# A nanobody against 4a-hydroxytetrahydrobiopterin dehydratase

Target, from Verrucomicrobiota: MKEALEGLLRASLPLPGVAAWSARLTDRSLASYCYTDWFNSKQAESVLNRLALAAESLDQHHLRPERLAWTFEHARILLARRSDGACLAFFVENRPETPLAALESLLEKFLGLDAAAK

Starting nanobody: DVQLVESGGGSVQAGGSLRLSCAASGKTLSTYAVGWFRQAPGKEREGVAAGIISDGSTYYADSVKGRFTVSLDNAENTVYLQMNSLKPEDTALYYCAAVPIARGFSLFALVYDYWGQGTQVTVSS

Folding the sequences together gives this model.
Amino acid sequence: MKEALEGLLRASLPLPGVAAWSARLTDRSLASYCYTDWFNSKQAESVLNRLALAAESLDQHHLRPERLAWTFEHARILLARRSDGACLAFFVENRPETPLAALESLLEKFLGLDAAAK
Amino acid sequence: DVQLVESGGGSVQAGGSLRLSCAASGKTLSTYAVGWFRQAPGKEREGVAAGIISDGSTYYADSVKGRFTVSLDNAENTVYLQMNSLKPEDTALYYCAAVPIARGFSLFALVYDYWGQGTQVTVSS
């Protein structure tokens, strides 16, 4: 899991319009990186954890969301969560050059990483 | 910008100990996360240990937990990796790396902006 996720991120990032990413791994360890000064790694971690908890509350209603998005006036947060507990979030700016399709593809690849980690 | 220089590598028999040093210049490490990484020939670089100096947060790879310890000397602007109970599989080129805390922290190598040139550790059986 760790190696596969790190390899995926290394091959795909940085991208224009992506201000930060944050991940929570299956062992609950965190990883994050911020490309701008207006958003820091502790904020990215805190937001990821809060959004993951909100998504977990929907599991109690058998909804089990895998992909979530929050849209704001100037930004978006894109979250993917796996059934094994791993999460990945992108913090992106609402700009024409922000490659939303590439980000969606990256989140889909994250969801498709082998849960058996073989 | 911060510049990192590792030292303290060498050859030791299995069961022995070494202490690696990572001396920083240009900036104080007090606002940085510092990681130790290693790469054996033919293998990918792997995270060994990482720490945030200001709050004492640490992460260790499972393969080194209980044997390796990260510490900081603020006066010398130096981070240490104490390696005890060394095994032949610990043989590798060891790097230190740093990133401003505002930017990142993890055992993932891709998070770190600044890297030393490495110091060799060789453990013979």

The site comprised the target's N-terminal helix (K2, L5, E6), neighbouring strands (W21, L25, A31, Y33, C34), and a loop running into another helix (T36, D37, S41). The nanobody initially engaged it mainly through CDR3. Numbering is sequential along each chain rather than by an antibody scheme.

All structures and binding effects here were computed, not measured. Each trial made its swaps in the reference, meaning the best nanobody up to that point.

## CDR3 and its surroundings

Trial 1 swapped I to V at position 101, R to F at 103 and S to D at 106. The I101 backbone had hydrogen-bonded to target S41, and S106 had rested on target A31. R103 had packed against target Y33 and T36, hydrogen-bonded to the C34 and T36 backbones, and formed a salt bridge with D37. Relative to the reference, the variant was predicted to bind far worse. No reliable pose emerged. Phenylalanine cannot form arginine's salt bridge, which was one possible cost.

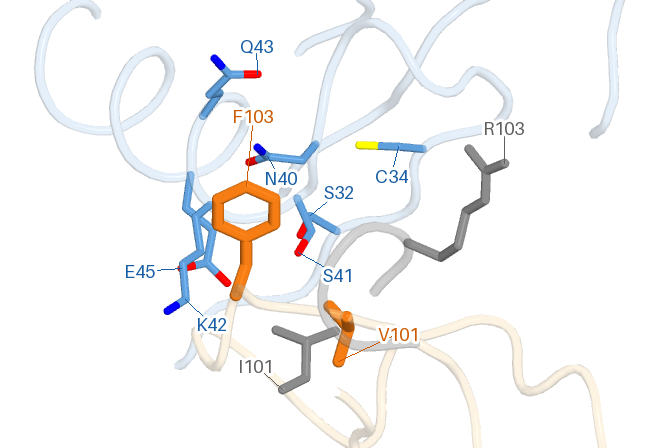
R to F at 103 and I to V at 101 near target C34 and S41, with old side chains gray, new ones orange and target residues blue. The close-ups each come from a single predicted structure, whose polar contacts are dashed; only those that persist from model to model count as bonds in the text.

Trial 2 swapped A to T at position 109 and V to I at 111. The A109 backbone had hydrogen-bonded to target E6, while V111 had leaned on target W21 and Y33. The variant was predicted to bind much less strongly than the reference. Its placement was uncertain, though the added bulk may have crowded the loop.

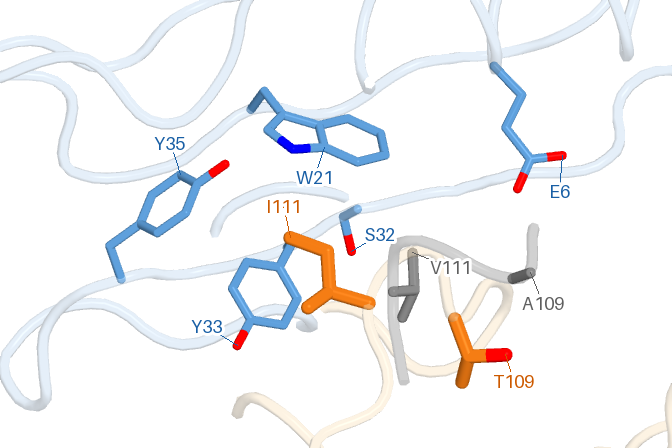
V to I at 111 and A to T at 109, with target E6, W21 and Y33.

Trial 3 swapped V to L at position 99, A to I at 102 and F to Y at 108. V99 had grazed target Y33, and A102 had shared a backbone hydrogen bond with target S41. F108 had nestled among target K2, L5, E6, W21, L25 and A31. Carrying these swaps, the binder formed a far weaker predicted interaction, with no trustworthy pose. Burying a hydroxyl in that largely hydrophobic pocket could have contributed.

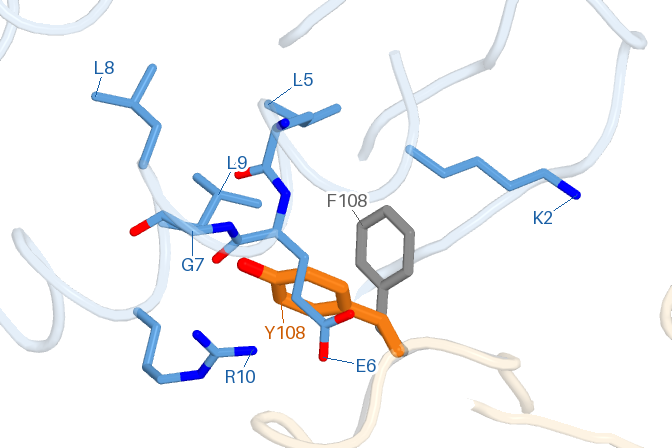
F to Y at 108 beside target L5, E6 and L9.

Trial 4 swapped D to G at position 55 in CDR2, S to A at 106 and A to V at 109. The old residues had respectively brushed target K42, packed on A31 and bonded to E6 through the backbone. Predicted affinity decreased sharply, and the model found no dependable arrangement. As in trial 2, a branched side chain at 109 might have hindered the loop's fit.

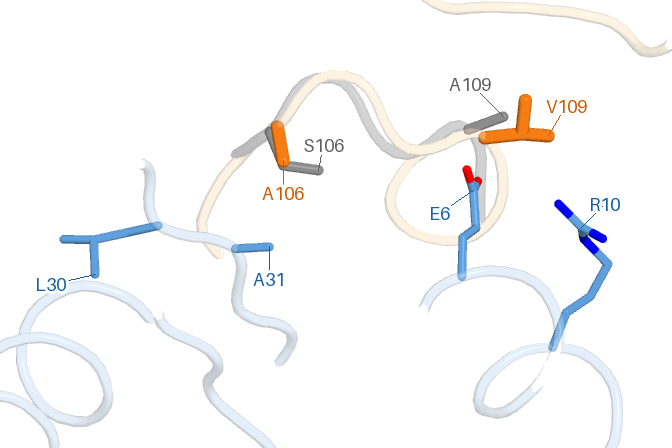
S to A at 106 and A to V at 109, with target E6 and A31.

## CDR2 and the aromatic strand residues

Trial 5 swapped I to R at position 52, Y to Q at 59 and V to I at 111. I52 had lacked a steady contact, Y59 had skimmed target L30, and V111 had packed against target W21 and Y33. The predicted effect on binding was favorable, and this variant became the reference.

R52 formed a salt bridge with target E45, Q59 packed on target S29 and hydrogen-bonded to the L30 backbone, and I111 kept both aromatic partners. Binder F105 gained a backbone bond with target S32, and F108 reached target L9. Binder L110 lost target W21, and D113 lost its bond to target Y33. CDR2 plausibly supplied a second anchor, although no swap was isolated. The tolerance of I111 here cast suspicion on T109 in trial 2.

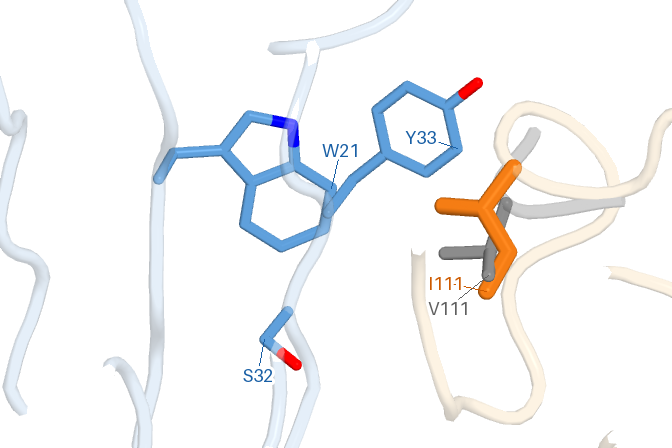
V to I at 111 beside target W21 and Y33.

## The pocket beside the N-terminal helix

Trial 6 swapped F to W at position 105 and F to T at 108. F105 had made the backbone bond to target S32, and F108 had filled the pocket between helix and strands. Against the new reference, predicted binding was far worse. No convincing pose resulted; a small, polar threonine may have left the pocket underfilled.

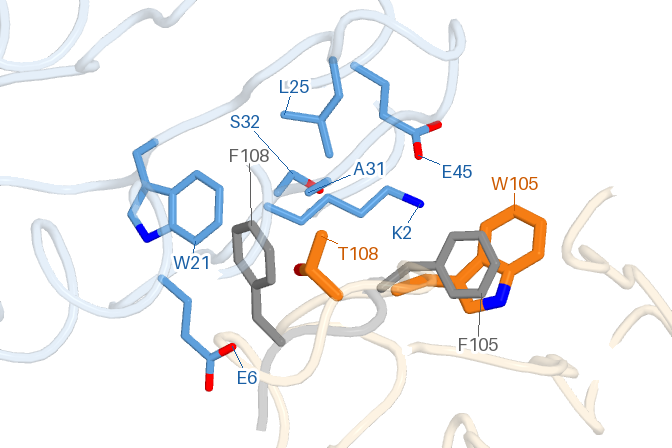
F to T at 108 and F to W at 105, with target W21, A31 and S32.

Trial 7 swapped I to V at position 101, F to P at 105 and F to I at 108. The old residues had contacted target S41, S32 and the pocket, respectively. Modelled binding was much weaker than the reference's, and the pose was unresolved. Proline lacks a backbone NH and might have disturbed pairing with the target strand.

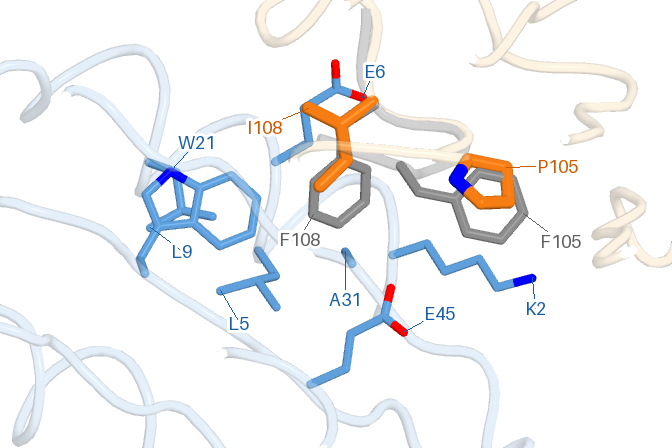
F to I at 108 and F to P at 105, with target L5, W21 and A31.

Trial 8 swapped V to I at position 99, F to I at 105 and F to W at 108. These positions had lightly touched target Y33, bonded to S32 and occupied the pocket. With these swaps, the expected interaction was far weaker, and the binder could not be placed with confidence. Tryptophan may have been too large, which would suggest that the pocket selected for shape as well as hydrophobicity.

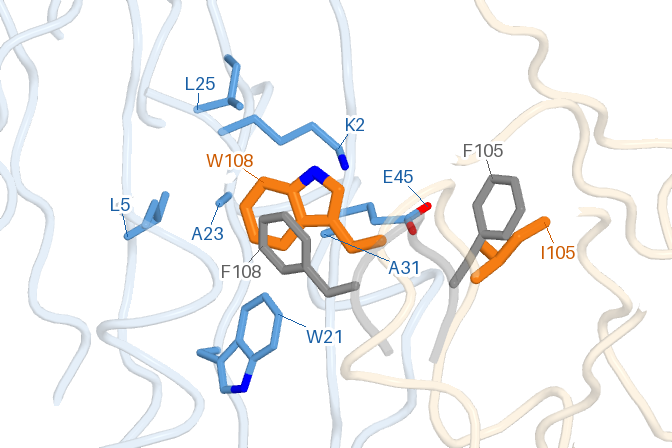
F to W at 108 and F to I at 105, with target L5, W21 and L25.

## Along the target strand

Trial 9 swapped A to S at position 33 in CDR1 and S to Y at 57 in CDR2. Neither old residue had touched the target steadily. Predicted affinity increased, and both swaps were carried into the reference.

Binder S33 still made no steady contact, whereas Y57 packed on target L30 and hydrogen-bonded to its backbone. Binder R52 gained packing on target K42, and L110 gained target L9 but lost its backbone bond to E6. Tyrosine's reach, ring and hydroxyl seemed suited to this strand, but an indirect contribution from binder S33 could not be excluded.

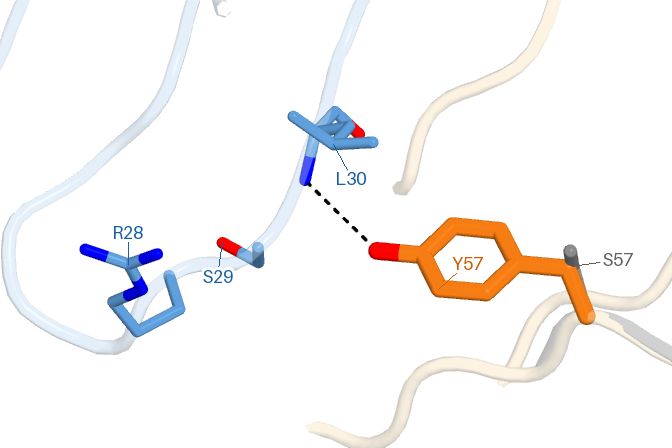
S to Y at 57 beside target R28, S29 and L30.

Trial 10 swapped A to W at position 102, R to V at 103 and S to W at 106. A102 had bonded to target S41, R103 had engaged target Y33, C34, T36 and D37, and S106 had lain against target A31. The computed effect was strongly detrimental, leaving no credible pose. Tryptophans replacing small residues could have obstructed the close backbone approach, while valine removed a charge.

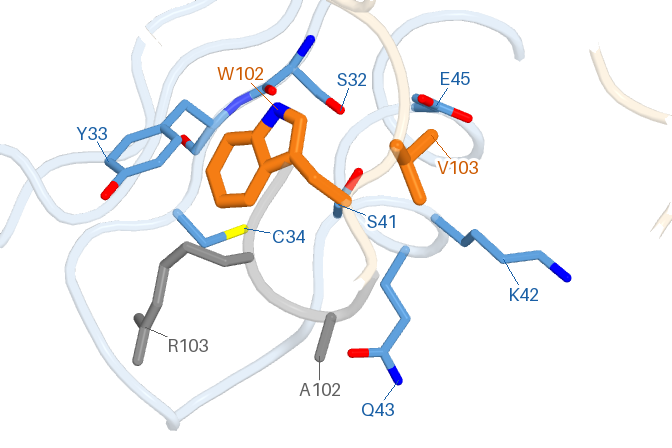
R to V at 103 and A to W at 102, with target Y33, C34 and S41.

Trial 11 swapped S to T at position 106 and L to M at 107, which had packed on target A31 and K2. Relative to the reference, this variant was predicted to bind worse. Both contacts persisted, but binder F108 lost target A31 and L110 lost its packing on target E6. Even conservative changes had apparently shifted their neighbours.

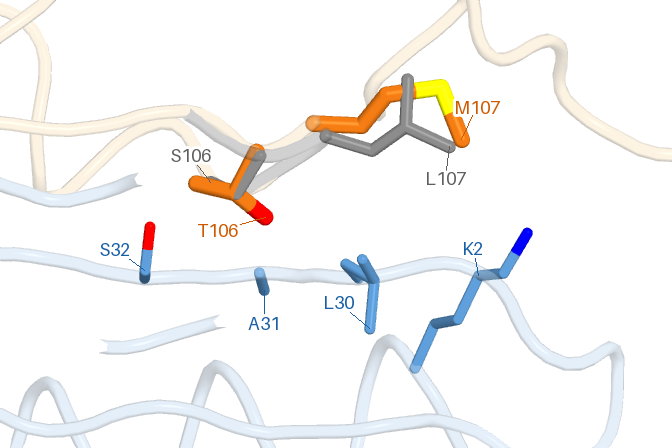
S to T at 106 and L to M at 107, with target K2 and A31.

Trial 12 swapped Q to S at position 59 and F to I at 108. Q59 had packed on target S29 and L30 and bonded to the L30 backbone; F108 had touched target K2, L5, E6, L9, W21 and A31. The variant was expected to bind far less strongly. S59 only grazed target S29, and I108 retained just target L5 and E6, although binder L110 regained its backbone bond to E6. Both smaller side chains seemed to fall short of their former partners.

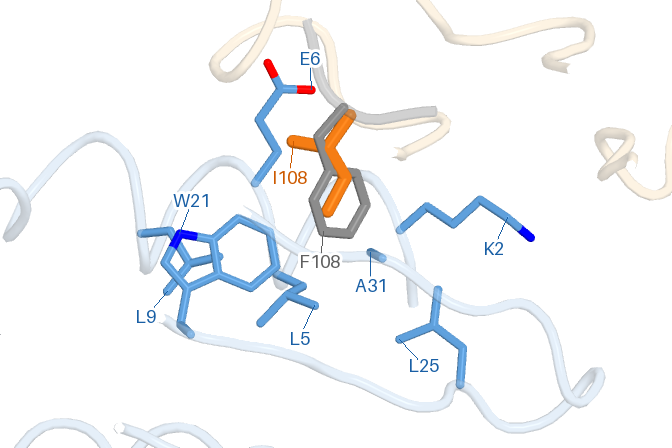
F to I at 108 among target L5, E6, L9 and W21.

## Charged contacts and neighbouring positions

Trial 13 swapped R to G at position 103, F to Y at 108 and L to P at 110. R103 had paired with target D37, F108 had filled the pocket, and L110 had covered target E6, L9 and R10. So altered, the binder made a much weaker modelled interaction and had no well-defined pose. Both ends of the CDR3 contact surface may have suffered together.

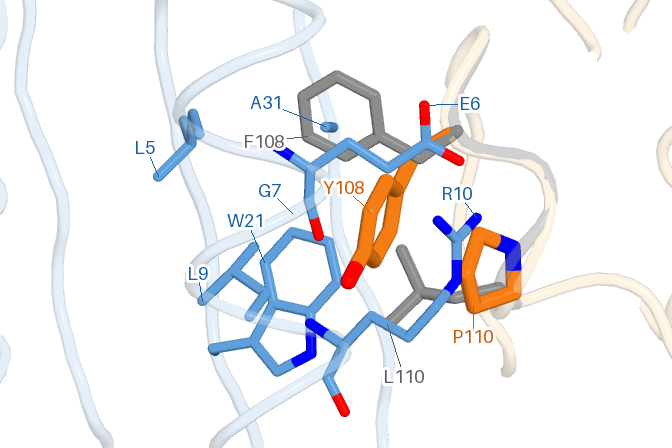
F to Y at 108 and L to P at 110, with target E6, L9 and R10.

Trial 14 swapped D to K at position 55, Y to R at 57 and I to V at 111. D55 had by then formed a salt bridge with target K42, Y57 had held target L30, and I111 had contacted target W21 and Y33. Computed affinity fell steeply, with the geometry left uncertain. New positive charges near target K42 and R28 could have been repelled.

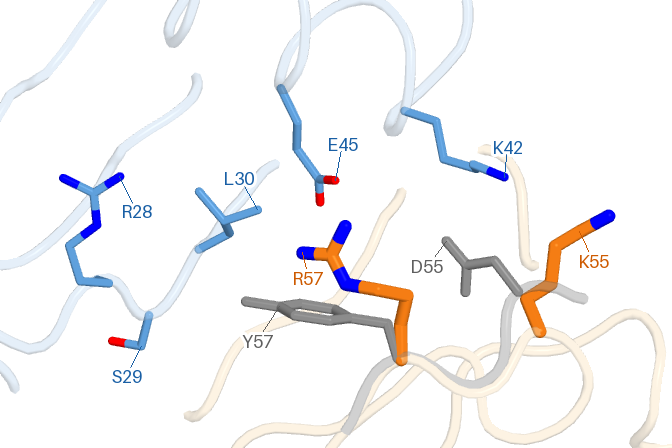
Y to R at 57 and D to K at 55, with target R28, L30 and K42.

Trial 15 swapped Q to G at position 59, A to H at 102 and R to L at 103. The old residues had hydrogen-bonded to target L30, S41 and C34, respectively, with R103 also reaching T36 and D37. The predicted effect was highly unfavorable, and no reliable complex emerged. Glycine and leucine offer no side-chain hydrogen bonds, a possible explanation.

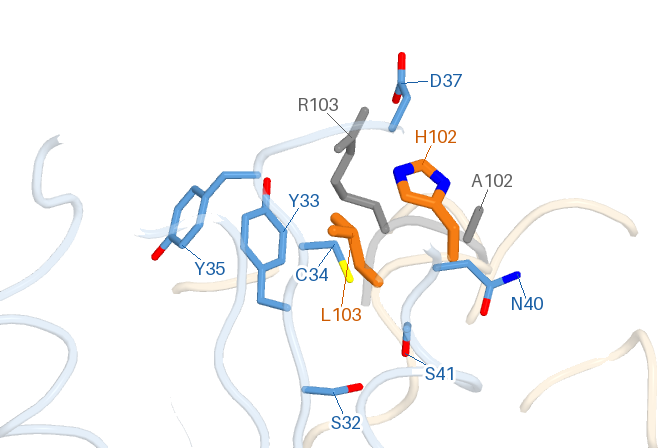
R to L at 103 and A to H at 102, with target C34, D37 and S41.

Trial 16 swapped R to Q at position 52, R to M at 103 and G to H at 104. The arginines had paired with target E45 and D37, while G104 had lightly touched target S32, Y33 and S41. The variant was expected to bind far worse than the reference, and its pose was doubtful. Losing both salt bridges or crowding the glycine's space might have been responsible.

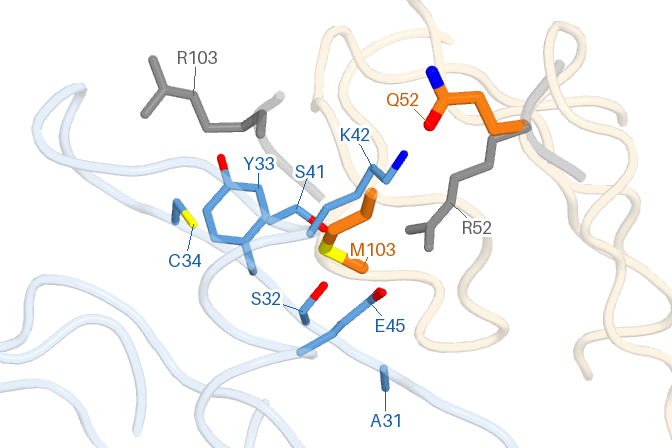
R to M at 103 and R to Q at 52, with target Y33, C34 and E45.

Trial 17 swapped R to E at position 52, D to G at 55 and I to N at 101. R52 had packed on target K42 and paired with E45, D55 had paired with target K42, and I101 had only brushed target S41. Binding was predicted to be weaker. E52 took over the salt bridge to target K42, G55 had no steady contact, and the backbones of binder N101 and L110 bonded to target S41 and E6, respectively. However, binder Y57 lost target L30, and framework K65 lost its salt bridge with target D27. The new contacts apparently did not offset a loosened CDR2.

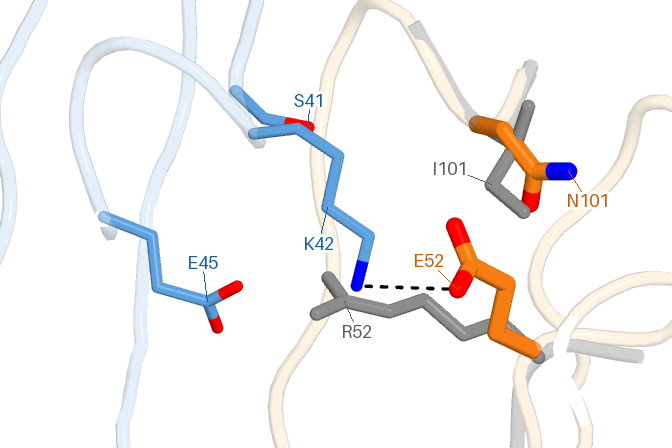
R to E at 52 and I to N at 101, with target S41, K42 and E45.

## What this target wants from a binder

The best design came from trial 9 and combined its swaps with those of trial 5. It was predicted to bind far better than the start, with a moderately confident interface.

Final nanobody: DVQLVESGGGSVQAGGSLRLSCAASGKTLSTYSVGWFRQAPGKEREGVAAGRISDGYTQYADSVKGRFTVSLDNAENTVYLQMNSLKPEDTALYYCAAVPIARGFSLFALIYDYWGQGTQVTVSS

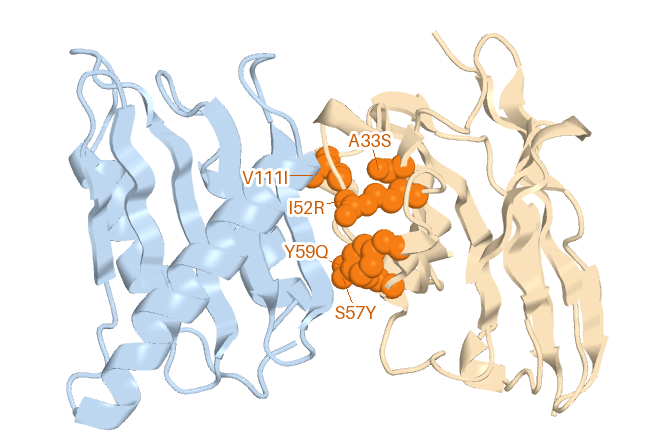
The final complex, with the target pale blue, the binder pale orange and side chains differing from the start as orange spheres.

The predictions favored a CDR3 with phenylalanine at 108 in the hydrophobic pocket and arginine at 103 opposite target D37. Every variant replacing either was a far weaker predicted binder, though always alongside other swaps. Small residues at 102, 104, 106 and 109 seemed to suit the loop's close approach, with backbone bonds to target S32, C34, S41 and E6. Hydrophobic binder L110 and I111 covered target L9, W21 and Y33.

In CDR2, the predictions favored R52 and D55 opposite target E45 and K42, with Y57 and Q59 long enough to hydrogen-bond to the target L30 backbone. They argued against reversing those charges, shortening those side chains, or adding bulk or proline at the CDR3 contacts. Framework E46 and D62 remained near like-charged target E3 and D27, and relieving those possible repulsions went untested.